# Shaping a minibinder against RsfS

A tryptophan, with its broad, flat ring system, sits on a strand of the ribosomal silencing factor RsfS from Synergistales. This protein is our target, and the candidate binder is a helical miniprotein of 87 residues. Every structure and binding outcome here is a computer prediction, and none has been measured in the lab.

The target sequence: MTKLSIEHRYQKLVEKLLFKSAEEVTLIDLTHLNAEADVFLIATANSDVHMRTLLNVVEETLDAEGTSYVVEGRNSSLWGLIDTGKLVVHIFSKRGRDFYRIESIWGDAPTTVFAD

The starting binder: SVKKLAEIIKEKAEEVEYPRFLRIYLKSGDMINQLSNLLEELGEEISEENRERIRRILEAVEKDLSDEEIKEVKEELISVLEEIINQ

A model of the two together, with the target as the first chain:
Amino acid sequence: MTKLSIEHRYQKLVEKLLFKSAEEVTLIDLTHLNAEADVFLIATANSDVHMRTLLNVVEETLDAEGTSYVVEGRNSSLWGLIDTGKLVVHIFSKRGRDFYRIESIWGDAPTTVFAD
Amino acid sequence: SVKKLAEIIKEKAEEVEYPRFLRIYLKSGDMINQLSNLLEELGEEISEENRERIRRILEAVEKDLSDEEIKEVKEELISVLEEIINQ
């Protein structure tokens, strides 16, 4: 899978997160690894309210597409996620992102960091 | 110290409740590296029994585990870390 086709598939979601001021928006292509999903999309929020806003934006986008998902950690101050099976979106606080450093385990995977 | 590192690992694990979070966390390089460092750098401060428990946890997370098995691994991780903290 080319970098362009993965980035294009999730471009609208990335743009919505950036529009809501998400930081360090990062897409990790896991399709060639023995991972729990095909793609991680990771973003950092600057407050609990901001985390919930970003989670809501993702949910609204998926609802509009008709995509099924499960949400975990909605009320967490560190880490919320939205799991579609193939795409897992991770919304972290700054503390949660630094504390867990979940993306470090995928260091060999193709990775794109999106600028604001 | 071994107790401080065990406390850090335990604190991280305790905050991960949901099955998908837990699976991602337990298979993460950060957790694996911290447990490996505990054994390699501070293992002589840990009983042989508890070192073997940590090795079994590291082996278990490499497998395809059910949601129930992942929960059992979390419980064992917390239990062994508590013993290290309280020794």
């Amino acid at each position: 899978m080319t970098k362009l086709s993965i980035e294009h598939r999730y471009q609208k979601l990335v743009e919505k997160l950036l529009f809501k001021s998400a930081e360090e928006v990062t897409l990790i292509d896991l399709t060639h690894l023995n991972a729990e999903a095909d793609v991680f999309l990771i973003a950092t929020a600057n407050s609990d309210v901001h985390m919930r806003t970003l989670l809501n934006v993702v949910e609204e986008t998926l609802d509009a597409e008709g995509t099924s998902y499960v949400v975990e950690g909605r009320n967490s101050s560190l880490w919320g996620l939205i799991d579609t099976g193939k795409l897992v979106v991770h919304i972290f606080s700054k503390r949660g992102r630094d504390f867990y450093r979940i993306e470090s385990i995928w260091g060999d995977a193709p990775t794109t960091v999106f600028a604001d | 110290s071994v107790k401080k590192l065990a406390e850090i690992i335990k604190e991280k694990a305790e905050e991960v409740e949901y099955p998908r979070f837990l699976r991602i966390y337990l298979k993460s390089g950060d957790m694996i590296n911290q447990l490996s460092n505990l054994l390699e750098e501070l293992g002589e401060e840990i009983s042989e029994e508890n070192r073997e428990r940590i090795r079994r946890i590291l082996e278990a997370v490499e497998k395809d585990l059910s949601d129930e098995e992942i929960k059992e691994v979390k419980e064992e991780l917390i239990s062994v870390l508590e013993e290290i903290i309280n020794q």

That tryptophan is the target's W79. In each trial, a script makes one or more mutations in the working design, meaning the best binder so far. Mutated positions always belong to the binder.

## 1. What does R20K/Y25R/D30S do?

R20 and Y25 lie in the binder's second helix, and D30 in its third. The starting design has no reliable placement on the target, so their partners are unknown. The combination is predicted to impair binding. It too lacks a clear placement, leaving no contacts to explain why.

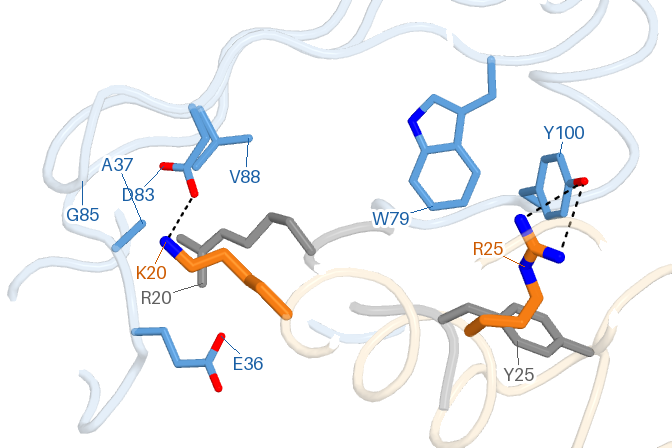
R20K and Y25R, with old side chains in gray, new ones in orange, and target residues including W79, D83 and Y100 in blue. The close-ups each come from a single predicted structure, whose polar contacts are dashed; a bond that most other predictions lack is treated as absent in the text.

## 2. What if R20D reverses a charge?

A long, positive arginine with no known partner becomes a short, negative aspartate. This is expected to hurt. Repulsion from acidic target residues is conceivable, but without a settled complex that remains a guess.

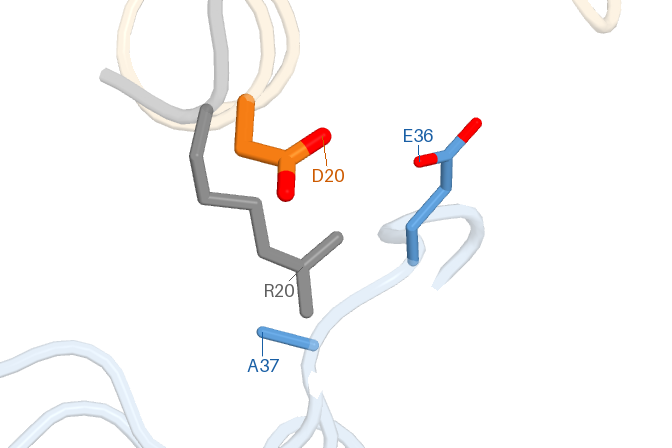
R20D with target E36 and A37, the old binder laid onto the new pose.

## 3. How does P19M/R20Q/R23E fare?

These mutations remove a rigid proline and two positive charges from the second helix, all without assignable contacts. The prediction is impaired binding. Docking stays uncertain, and no single mutation can be blamed.

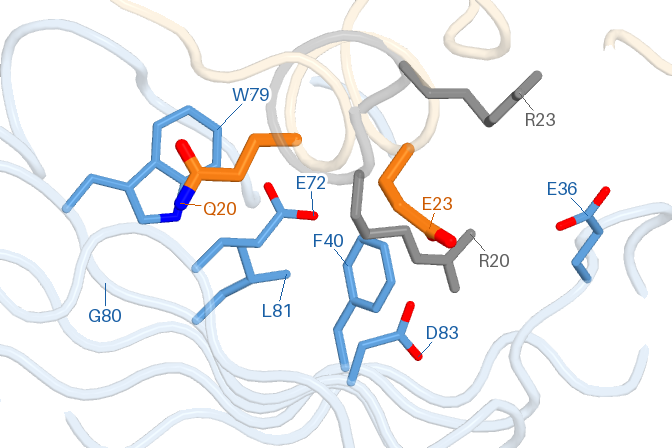
R20Q and R23E with target residues including E72, W79 and D83.

## 4. What comes of G29W/D30E?

In the third helix, where partners are also unknown, glycine becomes bulky tryptophan and an acidic side chain lengthens. Predicted binding stays about the same. No clear interface emerges, and the starting sequence remains the working design.

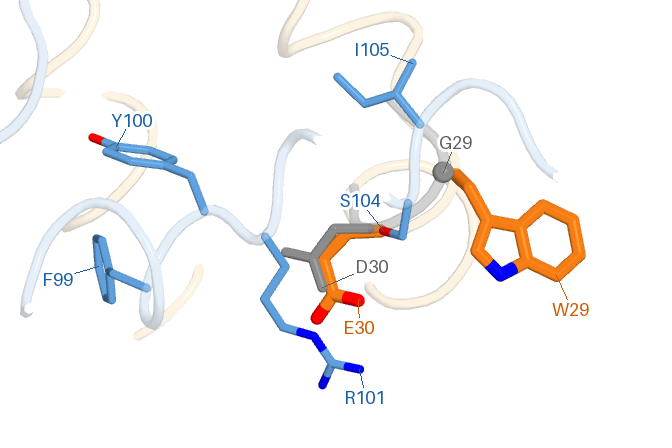
G29W and D30E with target residues including R101, S104 and I105.

## 5. What happens with R20W/F21L/S28E?

The second helix gains an aromatic side chain at 20 and loses one at 21, while loop residue S28 turns acidic. None has an established contact. Together the mutations are expected to hurt, and the unresolved placement offers no explanation.

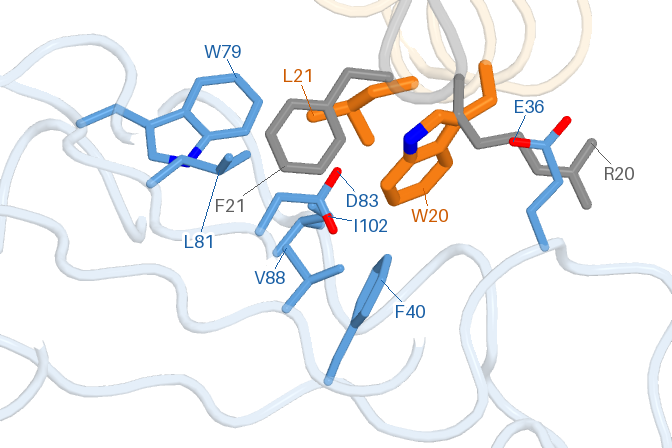
R20W and F21L with target residues including W79, L81 and D83, the old binder laid onto the new pose.

## 6. What about R20K/I24V?

Both swaps are conservative, keeping a positive charge at 20 and a branched hydrocarbon at 24, in a helix whose contacts remain undefined. The pair is predicted to impair binding. Again there is no dependable interface to interpret.

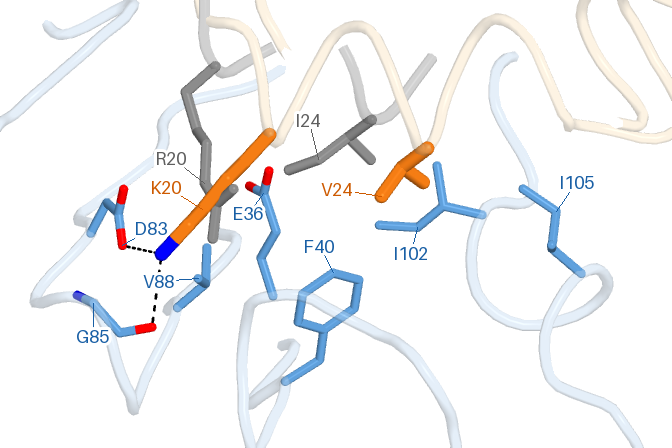
R20K and I24V with target residues including F40, D83 and V88.

## 7. Where does V16H/S28G lead?

Two loop residues without known partners become histidine and glycine. Expected binding is essentially unchanged, so neither mutation is kept.

This variant does have a readable interface. H16 hydrogen-bonds to target E72 and rests against both it and W79, while G28 grazes target I105. Plausible contacts alone do not guarantee a better prediction.

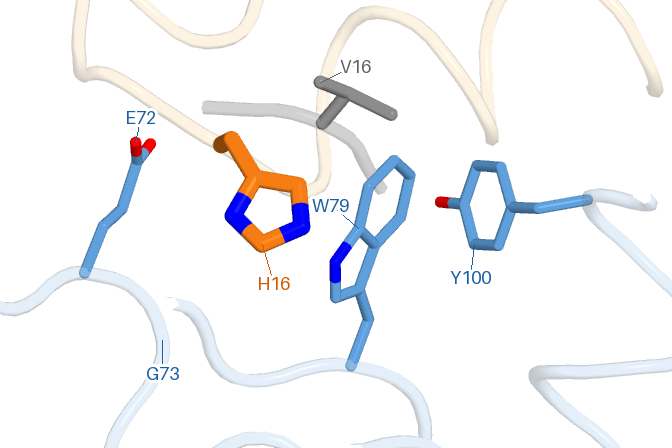
V16H with target E72, G73, W79 and Y100.

## 8. What does Y18P/F21Y/Y25E change?

Three aromatic residues with undetermined contacts change: a loop tyrosine becomes proline, F21 gains a hydroxyl, and Y25 becomes acidic. The set is expected to hurt. Its position on the target is unclear, as is the cause.

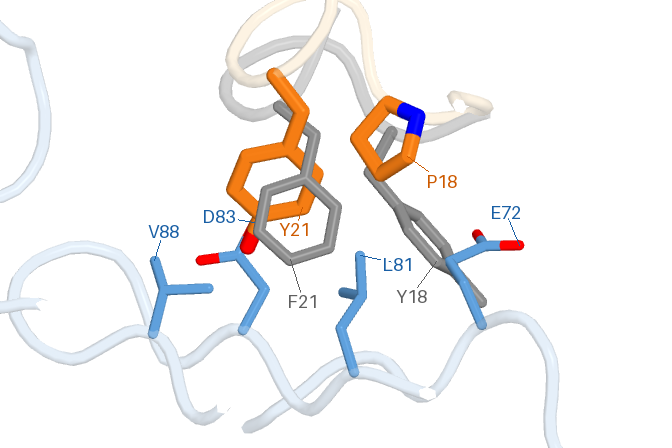
Y18P and F21Y with target E72, L81, D83 and V88, the old binder laid onto the new pose.

## 9. How does F21I fare?

The flat phenylalanine in the second helix, with no established partner, becomes a smaller, branched isoleucine. This is predicted to improve binding greatly, and the variant becomes the working design.

The binder now settles into place. I21 nestles against target E72, W79 and L81, with a backbone hydrogen bond to E72. Both side chains are hydrophobic, so shape is the likely difference: isoleucine may fit these strands closely enough to bring the backbone within bonding distance. Leucine and tyrosine came with other mutations, so neither offers a clean comparison.

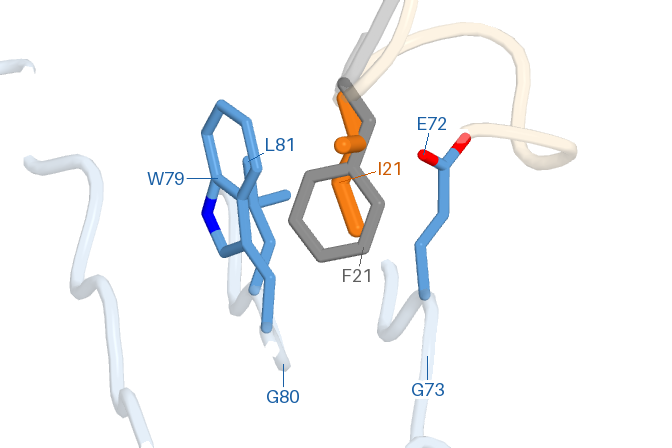
F21I with target residues including E72, W79 and L81.

## 10. What if Y18H swaps one ring for another?

Y18, in the loop before the second helix, lies against target E72 and G73. Histidine here is expected to hurt badly. The binder loses its defined placement, suggesting that the smaller, more polar ring cannot replace tyrosine's packing.

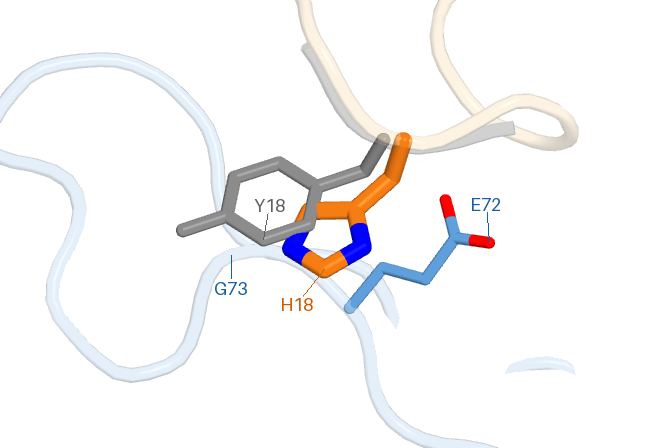
Y18H with target E72 and G73, the variant laid onto the earlier design's pose.

## 11. What comes of R20Y?

R20 touches target V70 and L81, forms salt bridges with E72 and D83, and makes a backbone hydrogen bond to E72. Tyrosine is predicted to impair binding severely. No reliable docking remains, perhaps because a stiff, bulky ring fits poorly where flexible arginine could bend and pair with the acids.

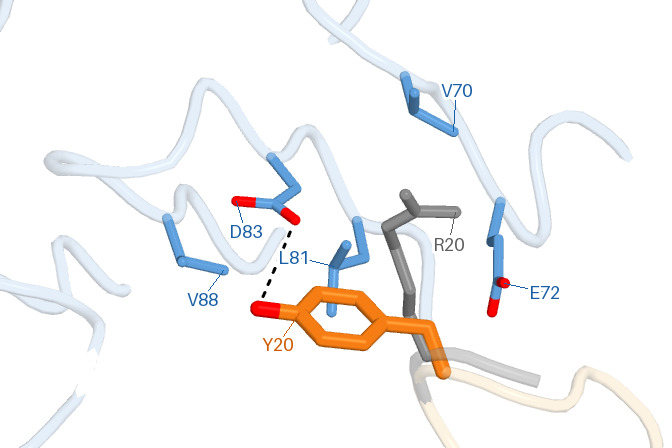
R20Y with target residues including E72, L81 and D83.

## 12. What happens with V16I/I24N/D30E?

Loop residue V16 touches target Y100, I24 meets target F40, W79 and H90, and D30 leans on target I105. The combination is expected to help, and all three mutations are carried forward.

I16 stays against Y100. N24 keeps W79 and H90 but trades F40 for L81, and E30 hydrogen-bonds to target S104. Elsewhere, binder N33 picks up I105 as binder S28 lets go, and R20 loses its salt bridge to E72. Glutamate's longer reach or isoleucine's extra bulk may contribute, but the credit cannot be divided.

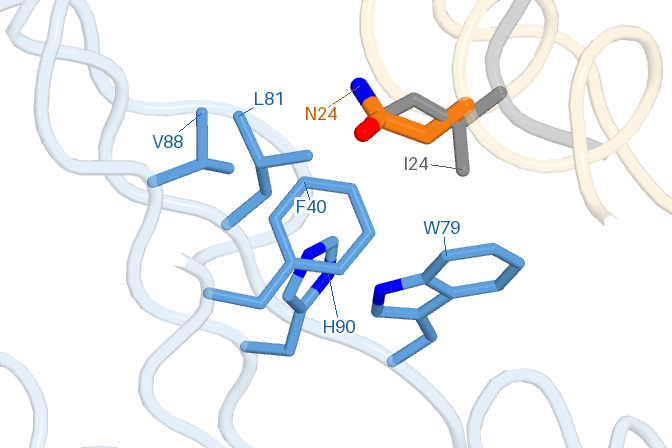
I24N with target F40, W79, L81, V88 and H90.

## 13. What does I16M/R20P/I21S do?

I16 contacts target Y100, R20 pairs with target D83, and I21 sits against target W79 and L81. Both 20 and 21 make backbone hydrogen bonds to E72. The mutations are predicted to impair binding sharply, and the placement becomes uncertain. Proline has no backbone NH to donate and serine offers little hydrophobic surface, so either could be responsible, though methionine may contribute too.

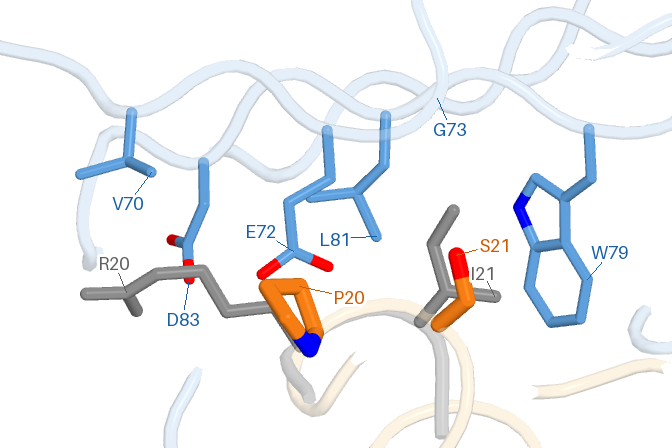
R20P and I21S with target residues including E72, W79 and L81, the variant laid onto the earlier design's pose.

## 14. What about K12A/N33M?

K12, in the first helix, lies along target F99 and Y100 and hydrogen-bonds with both. N33, in the third, touches target I105. This pair is expected to hurt a great deal, and no settled interface survives. Alanine lacks lysine's reach and charged tip, a plausible cause, although N33M is not tested separately.

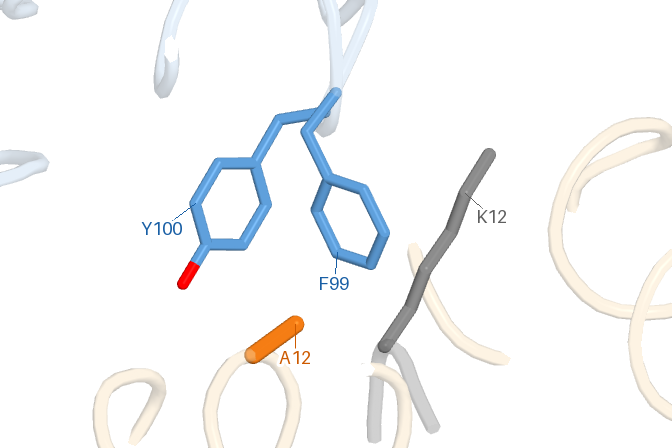
K12A with target F99 and Y100.

## 15. Where does K12P/E15D/N24V lead?

K12 engages target F99 and Y100, its helix neighbor E15 just brushes Y100, and N24 meets target W79, L81 and H90. A large impairment of binding is predicted, with no dependable docking. Proline may distort the first helix while removing lysine's contacts, but the other mutations could share the blame.

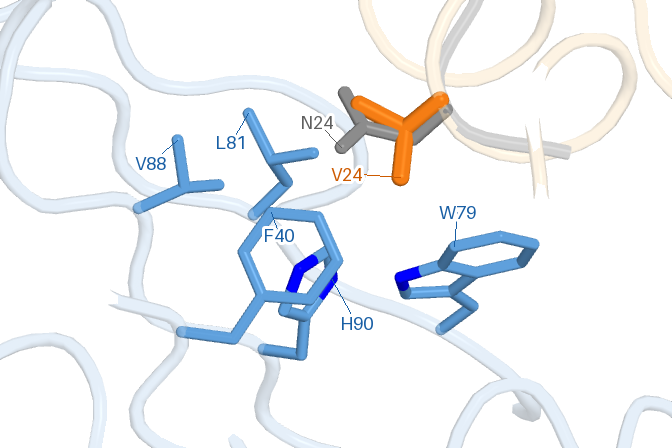
N24V with target residues including W79, L81 and H90, the variant laid onto the earlier design's pose.

## 16. How does P19E/E30D fare?

P19 begins the second helix against target E72, and E30 hydrogen-bonds to target S104. These mutations are expected to hurt substantially, and the binder's position becomes unclear. A new acid beside E72 might be repelled, and the shorter aspartate might fall short of its partner.

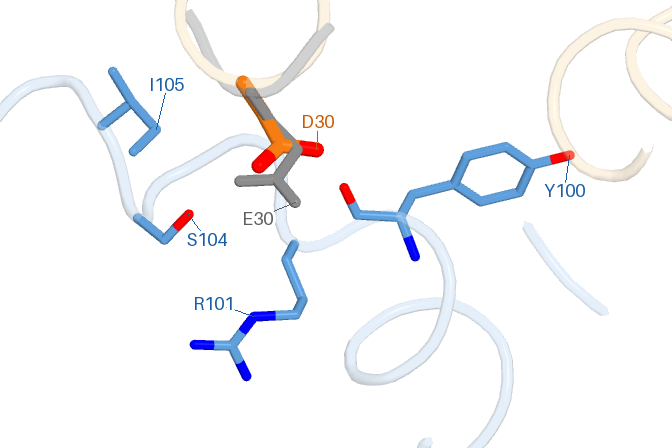
E30D with target Y100, R101, S104 and I105, the variant laid onto the earlier design's pose.

## 17. What comes of E15L/R20G?

E15 only skims target Y100, whereas R20 touches target V70, E72 and L81 and forms a salt bridge with D83. The pair is predicted to improve binding and joins the working design.

L15 now rests on target F99, a natural partner for a hydrophobic side chain. G20 retains just the backbone hydrogen bond to E72, and binder P19 loses contact with that residue. Arginine's salt bridge is evidently dispensable here, though glycine may either help or be a cost that leucine outweighs.

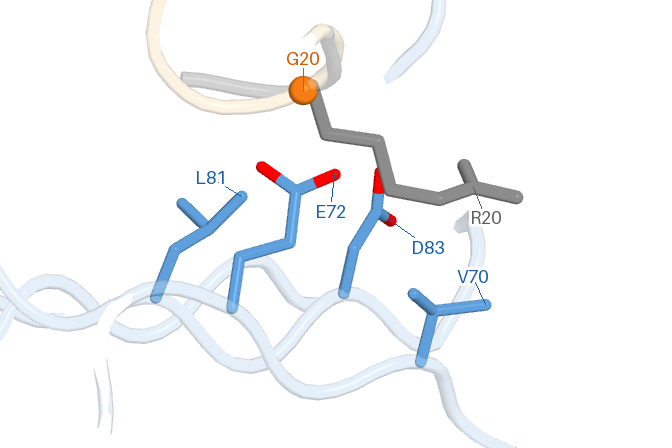
R20G with target V70, E72, L81 and D83.

## 18. What happens with K12E/G20V/D64E?

K12 holds target F99 and Y100, G20 bonds to target E72, and loop residue D64 sits near the similarly charged target E36. The set is expected to hurt greatly and is dropped.

The binder docks differently. Neither E12 nor E64 keeps a consistent contact, and V20 touches target L81 and D83 without the bond to E72. Losing lysine's interactions or crowding position 20 could each explain the shift.

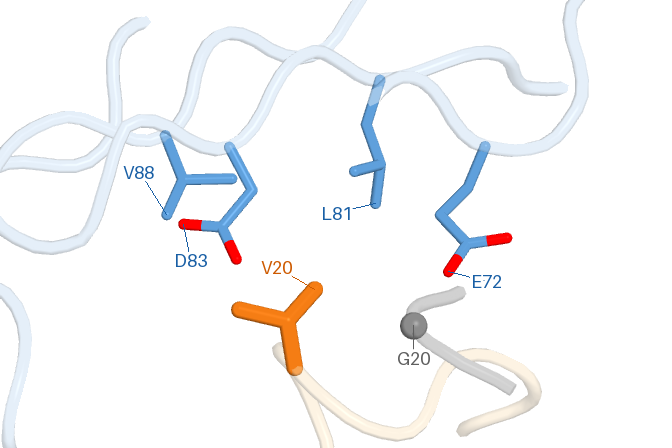
G20V with target E72, L81, D83 and V88.

## The resulting design

The best design is the one from trial 17, carrying E15L/V16I/R20G/F21I/I24N/D30E. It is predicted to bind far better than the start, with a confidently modeled interface.

Its sequence: SVKKLAEIIKEKAELIEYPGILRNYLKSGEMINQLSNLLEELGEEISEENRERIRRILEAVEKDLSDEEIKEVKEELISVLEEIINQ

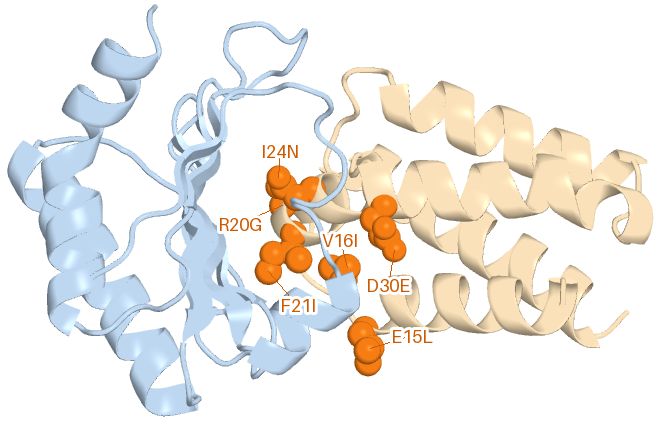
The whole final complex, with the target in pale blue, the binder in pale orange, and side chains that differ from the start as orange spheres.

## What RsfS wants from a binder

On the target's strands, the predictions favor a compact, branched hydrophobic residue against W79 and L81. Isoleucine at binder position 21 is the only gain traced to a single mutation. Around it, binder positions 20 and 21 make backbone hydrogen bonds to target E72, tyrosine is preferred to histidine at 18, and a small polar asparagine at 24 is accommodated against target W79 and H90.

At the target's helical F99 and Y100, the favored design offers side chains with ample hydrocarbon: K12, which also hydrogen-bonds, plus L15 and I16, supported by E11. Binder Y25 links the two patches by touching W79 and Y100. Nearby, binder E30 ends up in a salt bridge with target R101, while binder S28 and N33 meet target I102 and I105. These preferences are less certain, since they rest on grouped mutations and modeled contacts.

The predictions argue against aromatic rings at binder positions 20 and 21. They also disfavor combinations that replace K12, put proline or valine at 20, shrink 21 to serine, or add an acid at 19 while shortening E30.